# Substitutions in a helical minibinder against RuvC

The starting design was a 63-residue minibinder with two helices, and it had no reliably predicted position on its target, the crossover junction endodeoxyribonuclease RuvC from Thermosynechococcus vestitus. Every structure here was computed, and every binding outcome was inferred from those models rather than measured.

Target sequence: MRILGLDPGLATLGYGCIEVYRDTCQVRDFGVITTSADLPTGDRLQSLYNDLHTLIPILQPDLVALERLFFYRMSHTIGVAQARGVILLVLSQRHCPLLELTPPQVKQALTGYGNATKIEVQRAVQRELHLCTLPQPDDAADALAIALTASRHCGHING

Starting binder sequence: QSIEERLRELREETWEQIKEAEAEAEEAGGGERERLERRQEELAQLNGELAIFLGRELRAEQQ

A model of the two together, with the target as the first chain:
Amino acid sequence: MRILGLDPGLATLGYGCIEVYRDTCQVRDFGVITTSADLPTGDRLQSLYNDLHTLIPILQPDLVALERLFFYRMSHTIGVAQARGVILLVLSQRHCPLLELTPPQVKQALTGYGNATKIEVQRAVQRELHLCTLPQPDDAADALAIALTASRHCGHING
Amino acid sequence: QSIEERLRELREETWEQIKEAEAEAEEAGGGERERLERRQEELAQLNGELAIFLGRELRAEQQ
Repeated sequence: MRILGLDPGLATLGYGCIEVYRDTCQVRDFGVITTSADLPTGDRLQSLYNDLHTLIPILQPDLVALERLFFYRMSHTIGVAQARGVILLVLSQRHCPLLELTPPQVKQALTGYGNATKIEVQRAVQRELHLCTLPQPDDAADALAIALTASRHCGHING
Repeated sequence: QSIEERLRELREETWEQIKEAEAEAEEAGGGERERLERRQEELAQLNGELAIFLGRELRAEQQ
């Protein structure tokens, strides 16, 4: 089972793709895609839309995972909301199964407690995916965390 | 060698460089670690760009 986690952002979108087979998870791919700050917002959204329609067929996910917007943390921006909207549109057009997770769900699943720090989550990702160091950049690491959490929510589905 | 084959090779090379940078960063400290972390960021961005180029090539061949 292939799971694609996405960490939305207009300037930078993180992606992390894992392969789940029986009791193992392995990194399939991860990275970031970016849009130039020199472009008008509409052109940046169009670029993100086009890139997602290109990236998803390359990765061929069985499931896409996203984090829900959570406004009590002032880390979410208008750009994050815009990028998330484009992602939802593309996934709808491609009929991709979607799982939405809250930040506490990601933290709880990976560390055992819902208020874990970012570094604690990233270290859990490193251990579970057998990475030599903490994944970089943060956007890709967050996307891998989302994908890994989704694997635990779907481990009993057809599994 | 086709453009698709070359792009797949570049992604594989980039993936190997990511793994090497991760291993070097584990052993490093201070400013060297910061430099290796920046290299990892650049490699992750390159990997994404190569994935996009590869996807475009595959669509062009299907048309």

Each step was made from, and compared with, the best design up to that point, called the template.

(1) I52F/L58P, in the second helix, was predicted to impair binding. Neither the template nor the variant could be placed reliably on the target, so contacts offered no explanation. Proline lacks the backbone NH that a helix uses for hydrogen bonding and may have distorted the binder, but its effect was not separated from that of the larger phenylalanine.

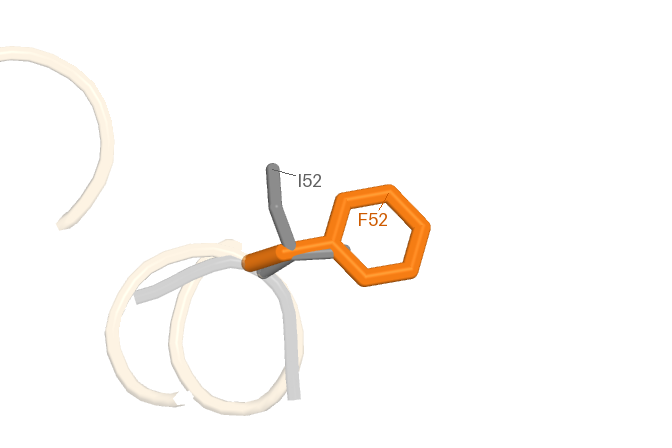
The I52F site, with the old binder superimposed on the new and no target residue near enough to draw; close-ups show old side chains in gray, new ones in orange and target residues in blue. The close-ups each come from a single predicted structure, whose polar contacts are dashed; the text counts only contacts that most of the models share.

(2) W15Y/Q45E was disfavored by the calculation. It put a smaller aromatic ring on the first helix and exchanged a neutral amide for a negative charge on the second. Again neither design had a dependable interface from which to read a cause, and the starting design remained the template.

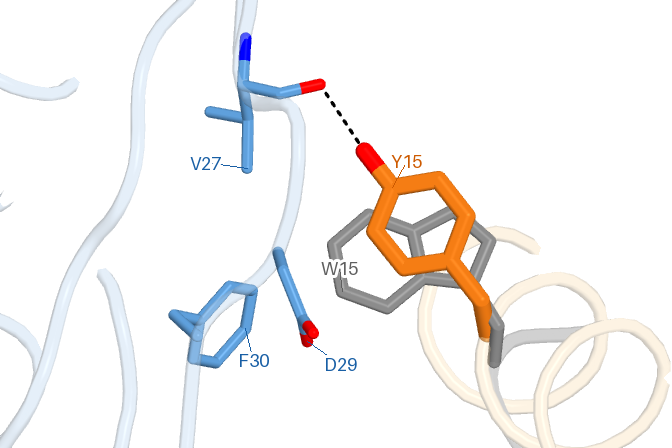
The W15Y substitution beside target Val27, Asp29 and Phe30.

(3) E26A, near the end of the first helix, was predicted to improve binding greatly. The previously unsettled binder now took a defined position, with its Ala26 resting against Cys132 in a target loop. A methyl group probably fitted this fairly nonpolar neighbor better than a long, charged glutamate, which is costly to remove from water. The variant became the template.

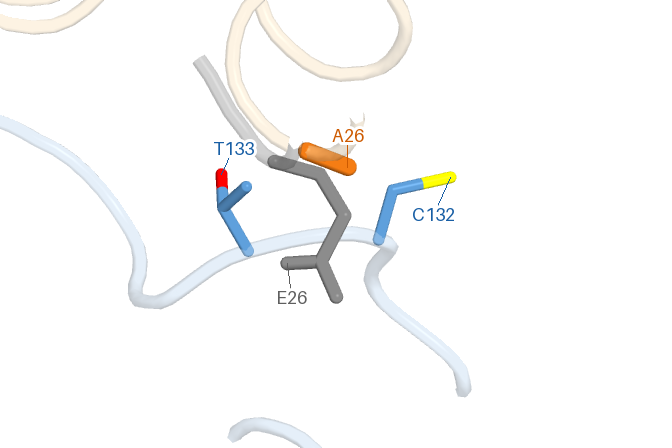
The E26A substitution with target Cys132 and Thr133.

(4) A44E, in the second helix, was predicted to be very harmful. In the template, the backbone of binder Ala44 formed a hydrogen bond with the backbone of Val32 in a target strand, whereas the variant had no reliable placement. Such a bond brings the two main chains close together, which probably left little room for a glutamate and the water around its charge.

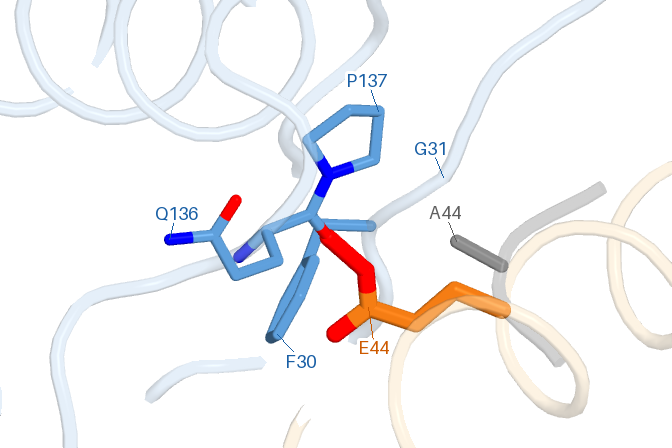
The A44E substitution among target Phe30, Gly31, Gln136 and Pro137.

(5) A44E/G55A, both in the second helix, was strongly disfavored. Binder Gly55 had lightly brushed target Thr54 and Ile58, and Ala44 had supplied the backbone bond to target Val32, but the variant lacked a defined interface. Alanine usually stabilizes a helix better than glycine, yet it did not rescue A44E. Since A44E alone had caused a large loss, this step said little about position 55.

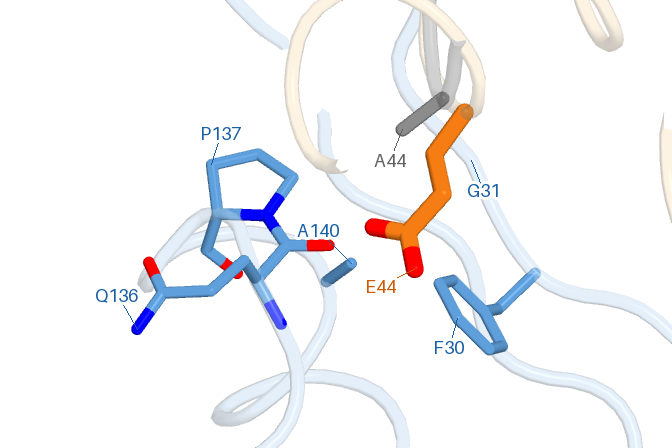
The A44E substitution, overlaid on the template's placement, with target Phe30, Gly31, Gln136, Pro137 and Ala140.

(6) L58P, late in the second helix, was predicted to impair binding severely. Binder Leu58 had made only glancing contact with target Ile58, yet the proline variant could no longer be positioned with confidence. Losing so small a contact seemed an insufficient cause. More likely, proline disturbed the helix and the neighboring residues it presented to the target, which would also fit step 1.

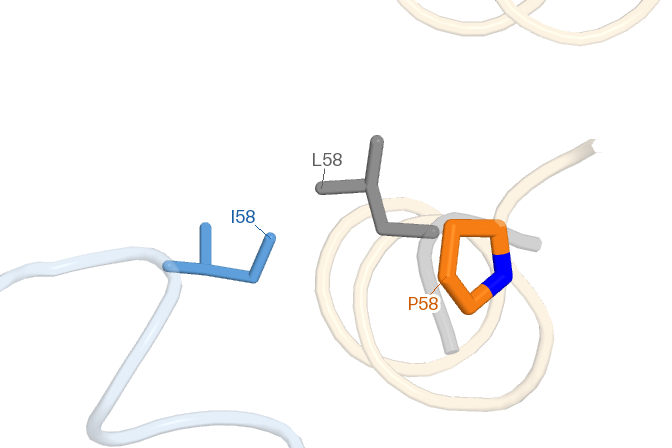
The L58P substitution near target Ile58, with the variant superimposed on the template.

(7) E41L/Q45L, in the second helix, was predicted to be harmless but brought no clear benefit. In the template, binder Glu41 lay against target Pro137, and binder Gln45 against target Val32 and Thr34. The variant sat differently, with both leucines meeting target Phe30 and binder Leu41 also reaching target Leu131 and Pro135. The added hydrophobic surface appeared to trade one arrangement for another of similar merit, and the template was kept.

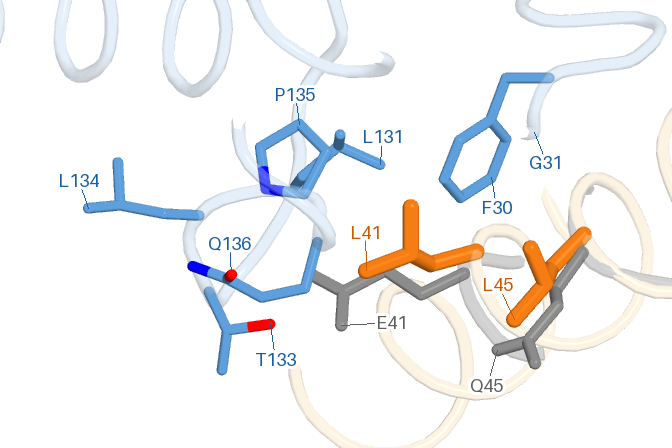
E41L/Q45L, with the old binder overlaid on the new placement, near target Phe30, Gly31, Leu131 and Thr133 to Gln136.

(8) The calculation strongly disfavored A51M/I52S, in the second helix. Both positions had faced a target helix: binder Ile52 nestled against target Asp51, Thr54 and Leu55, while binder Ala51 grazed target Thr54, Leu55 and Ile58. No dependable interface remained in the variant. Serine may have removed useful nonpolar contact, or methionine may have crowded the meeting of the helices; the pair did not distinguish these possibilities.

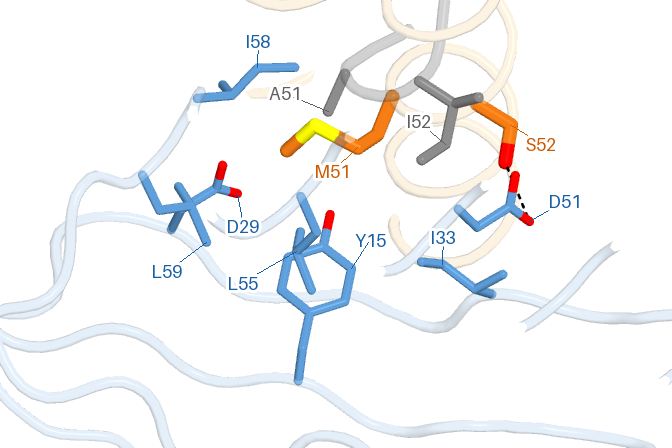
A51M/I52S with target Tyr15, Asp29, Ile33, Asp51, Leu55, Ile58 and Leu59.

(9) E22F, in the first helix, was predicted to be highly harmful. Binder Glu22 had lain along target Leu131 and Cys132, and with phenylalanine the binder's position became uncertain. Although those neighbors are largely nonpolar, a broad, rigid ring may have been unable to follow the loop surface as a flexible side chain could.

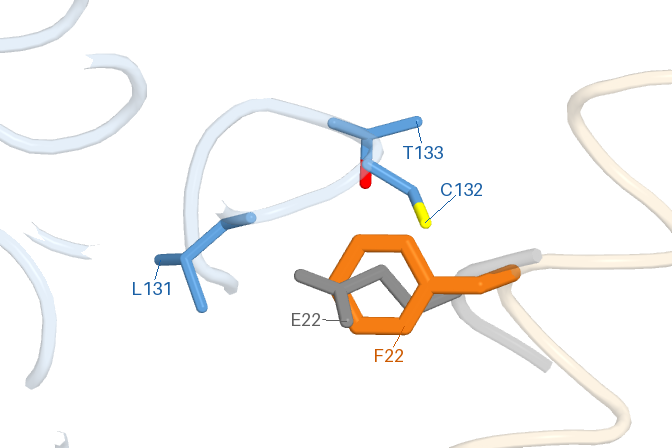
The E22F substitution, overlaid on the template, beside target Leu131, Cys132 and Thr133.

(10) R59S, near the end of the second helix, was predicted to impair binding substantially. Binder Arg59 had leaned on target His53 and donated a hydrogen bond to its backbone, despite the nearby positive charge of target Arg94. The serine variant had no settled placement. Arginine's reach and hydrogen bonding apparently outweighed the repulsion, and serine was probably too short to replace them.

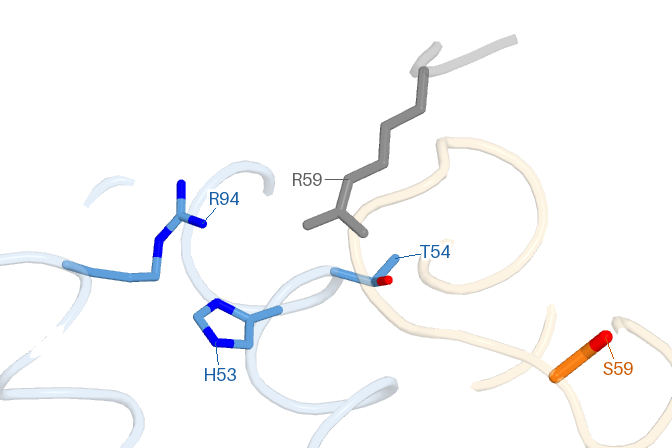
The R59S substitution, overlaid on the template, with target His53, Thr54 and Arg94.

(11) K19F/A23Y, in the first helix, was heavily disfavored by the calculation. Binder Lys19 had made no consistent target contact, and binder Ala23 had only skimmed target Cys132. With both aromatic residues present, the interface was no longer defined. Tyrosine may have crowded the target loop, as was suspected for phenylalanine in step 9, although neither substitution was tested alone.

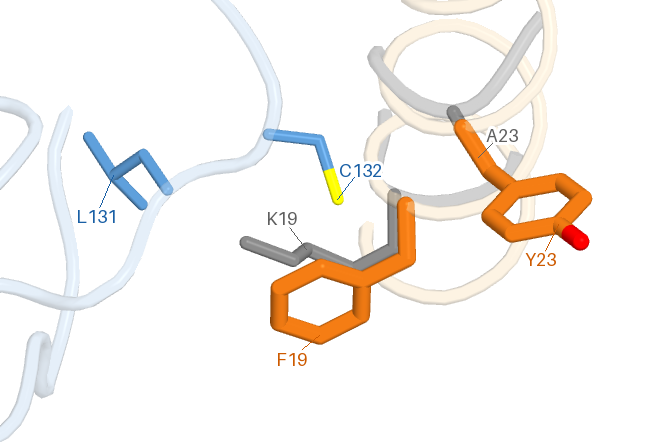
K19F/A23Y shown with target Leu131 and Cys132.

(12) E41S, in the second helix, was predicted to be helpful. Binder Ser41 rested against target Pro137 just as the glutamate had, so no new partner explained the gain. A small, neutral side chain may have kept the contact without the cost of holding a charge against the proline ring. E41S joined E26A in the template.

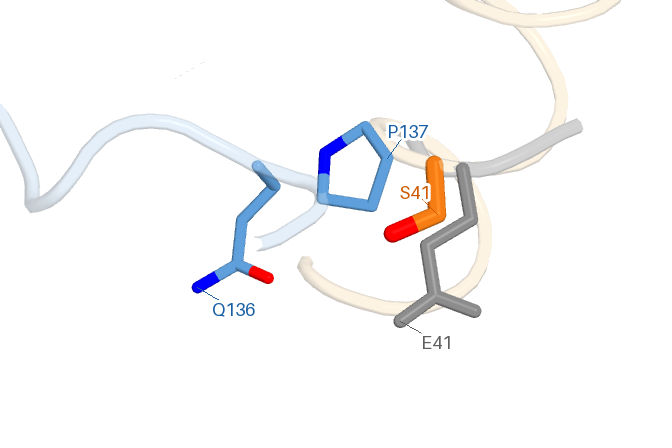
The E41S substitution next to target Gln136 and Pro137.

(13) E4S/E37S was predicted to improve binding. Position 4, early in the first helix, had no persistent target contact before or after. In the second helix, binder Ser37 touched target Gln136 more lightly than the glutamate had, while elsewhere binder Ile18 gained a contact with target Phe30. The benefit may have been indirect, through a small shift in seating or reduced negative charge, and could not be assigned to either substitution. Both were carried forward.

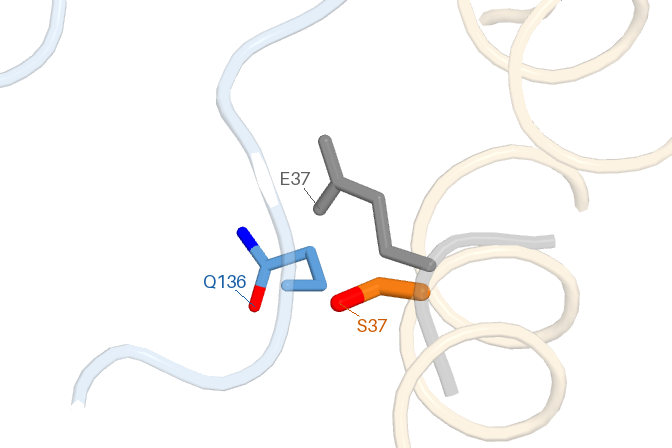
The E37S substitution beside target Gln136.

(14) N47R, in the middle of the second helix, was disfavored by the calculation. Binder Asn47 had formed hydrogen bonds with target Asp29 and the backbone of target Phe30. Arginine replaced these with a salt bridge to the same aspartate, and the backbone of binder Gly48 gained a hydrogen bond to target Tyr15. The short amide appeared to match this strand closely enough that a charge pair could not compensate for its loss.

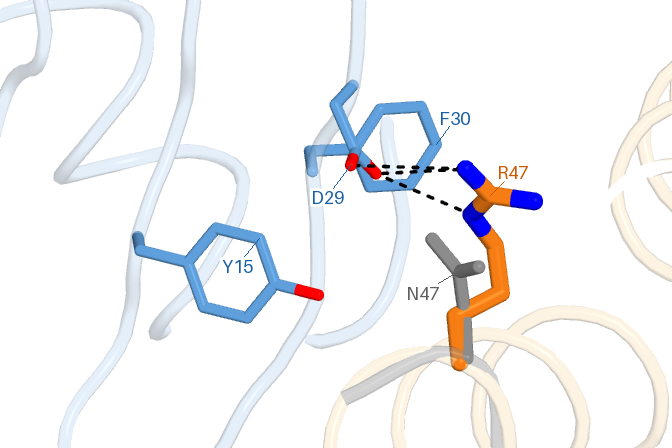
The N47R substitution with target Tyr15, Asp29 and Phe30.

(15) N47K was predicted to be very harmful. Where asparagine had bonded to target Asp29 and Phe30, lysine left the binder without a reliable position. Together with step 14, this suggested that the site depended more on side-chain length and hydrogen-bond geometry than on a positive charge facing the aspartate. The template kept Asn47.

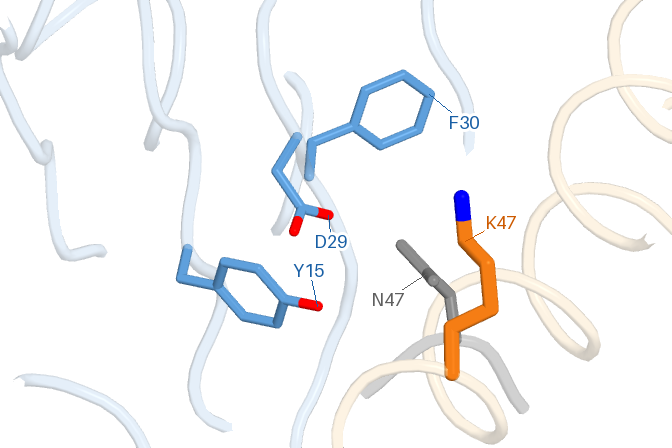
The N47K substitution, superimposed on the template, near target Tyr15, Asp29 and Phe30.

(16) S37H/A51T, in the second helix, was predicted to impair binding greatly. In the template, binder Ser37 had brushed target Gln136, and binder Ala51 had lightly met target Tyr15, Thr54, Leu55 and Ile58. The variant sat differently, with its His37 against target His130 and its Thr51 contacting target Leu59 and hydrogen bonding to target Asp29. A branched, polar residue may have fitted poorly in the alanine's mostly nonpolar surroundings, though the histidine could equally have driven the rearrangement.

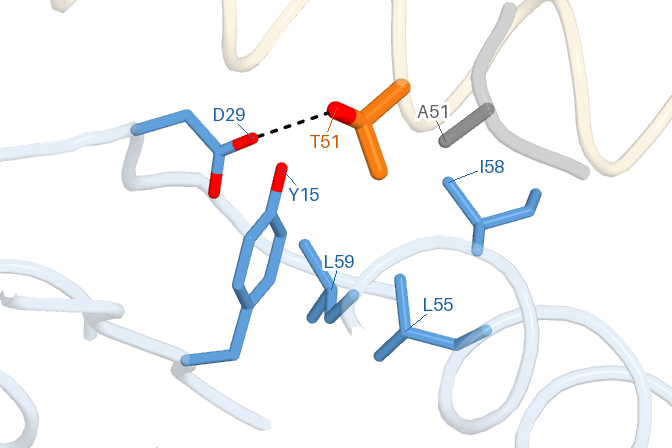
The A51T substitution among target Tyr15, Asp29, Leu55, Ile58 and Leu59.

(17) E22M/S37E, with a substitution in each helix, was favored by the calculation. Binder Glu22 had contacted target Leu131, Cys132 and Thr133, and methionine kept the leucine and threonine as partners. The restored binder Glu37 regained fuller contact with target Gln136. Methionine, flexible like glutamate but nonpolar, may have suited the loop in a way that rigid phenylalanine had not, although its contribution was not isolated. The variant became the template.

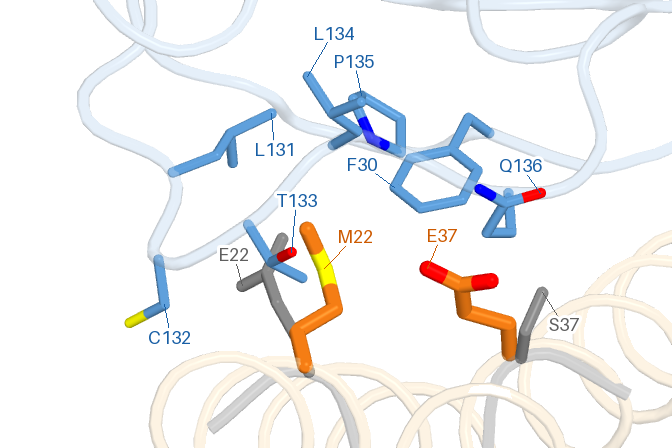
E22M/S37E with target Phe30 and the target loop from Leu131 to Gln136.

The design from step 17 ranked best overall and was predicted to bind far better than the start, with a confidently modelled interface. It differed from the start by E4S/E22M/E26A/E41S, position 37 having returned to glutamate.

Final binder sequence: QSISERLRELREETWEQIKEAMAEAAEAGGGERERLERRQSELAQLNGELAIFLGRELRAEQQ

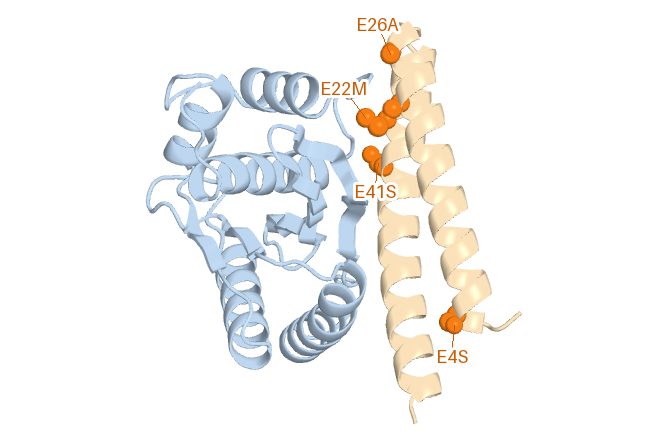
The whole final complex, with the target in pale blue, the binder in pale orange and side chains that differ from the start as orange spheres.

The predictions favored a binder that engaged three parts of RuvC. Along the target loop from Leu131 to Pro137, they preferred small, neutral side chains at binder positions 26 and 41, where alanine gave a large gain and serine a further one. Flexible Met22 and Glu37 were favored together, and binder Gln40 also met target Gln136. Variants with aromatic rings at binder position 22, or at 19 and 23 together, were strongly disfavored.

On the target strands, the models favored a small Ala44, for close backbone approach to target Val32, and the short amide of binder Asn47, for hydrogen bonds to target Asp29 and Phe30. Binder Trp15 covered target Val27 to Phe30, binder Ile18 and Gln45 met target Phe30 and Val32 respectively, and the backbone of binder Gly48 bonded to target Tyr15. Binder Arg11 formed a salt bridge with target Asp29. None of these supporting positions was varied alone.

Against the target helix, the preferred binder kept a small Ala51, nonpolar Ile52 and Leu54, and an Arg56 paired with target Asp51, though these too were not tested singly. It also kept the long Arg59, hydrogen bonded in the final model to target Thr54. Overall, the predictions argued against glutamate at binder position 44, long basic side chains at 47, proline at 58, serine at 59, and the paired substitutions that enlarged position 51. They favored intact helices, compact residues where the chains came closest, and long polar side chains where the target lay farther away.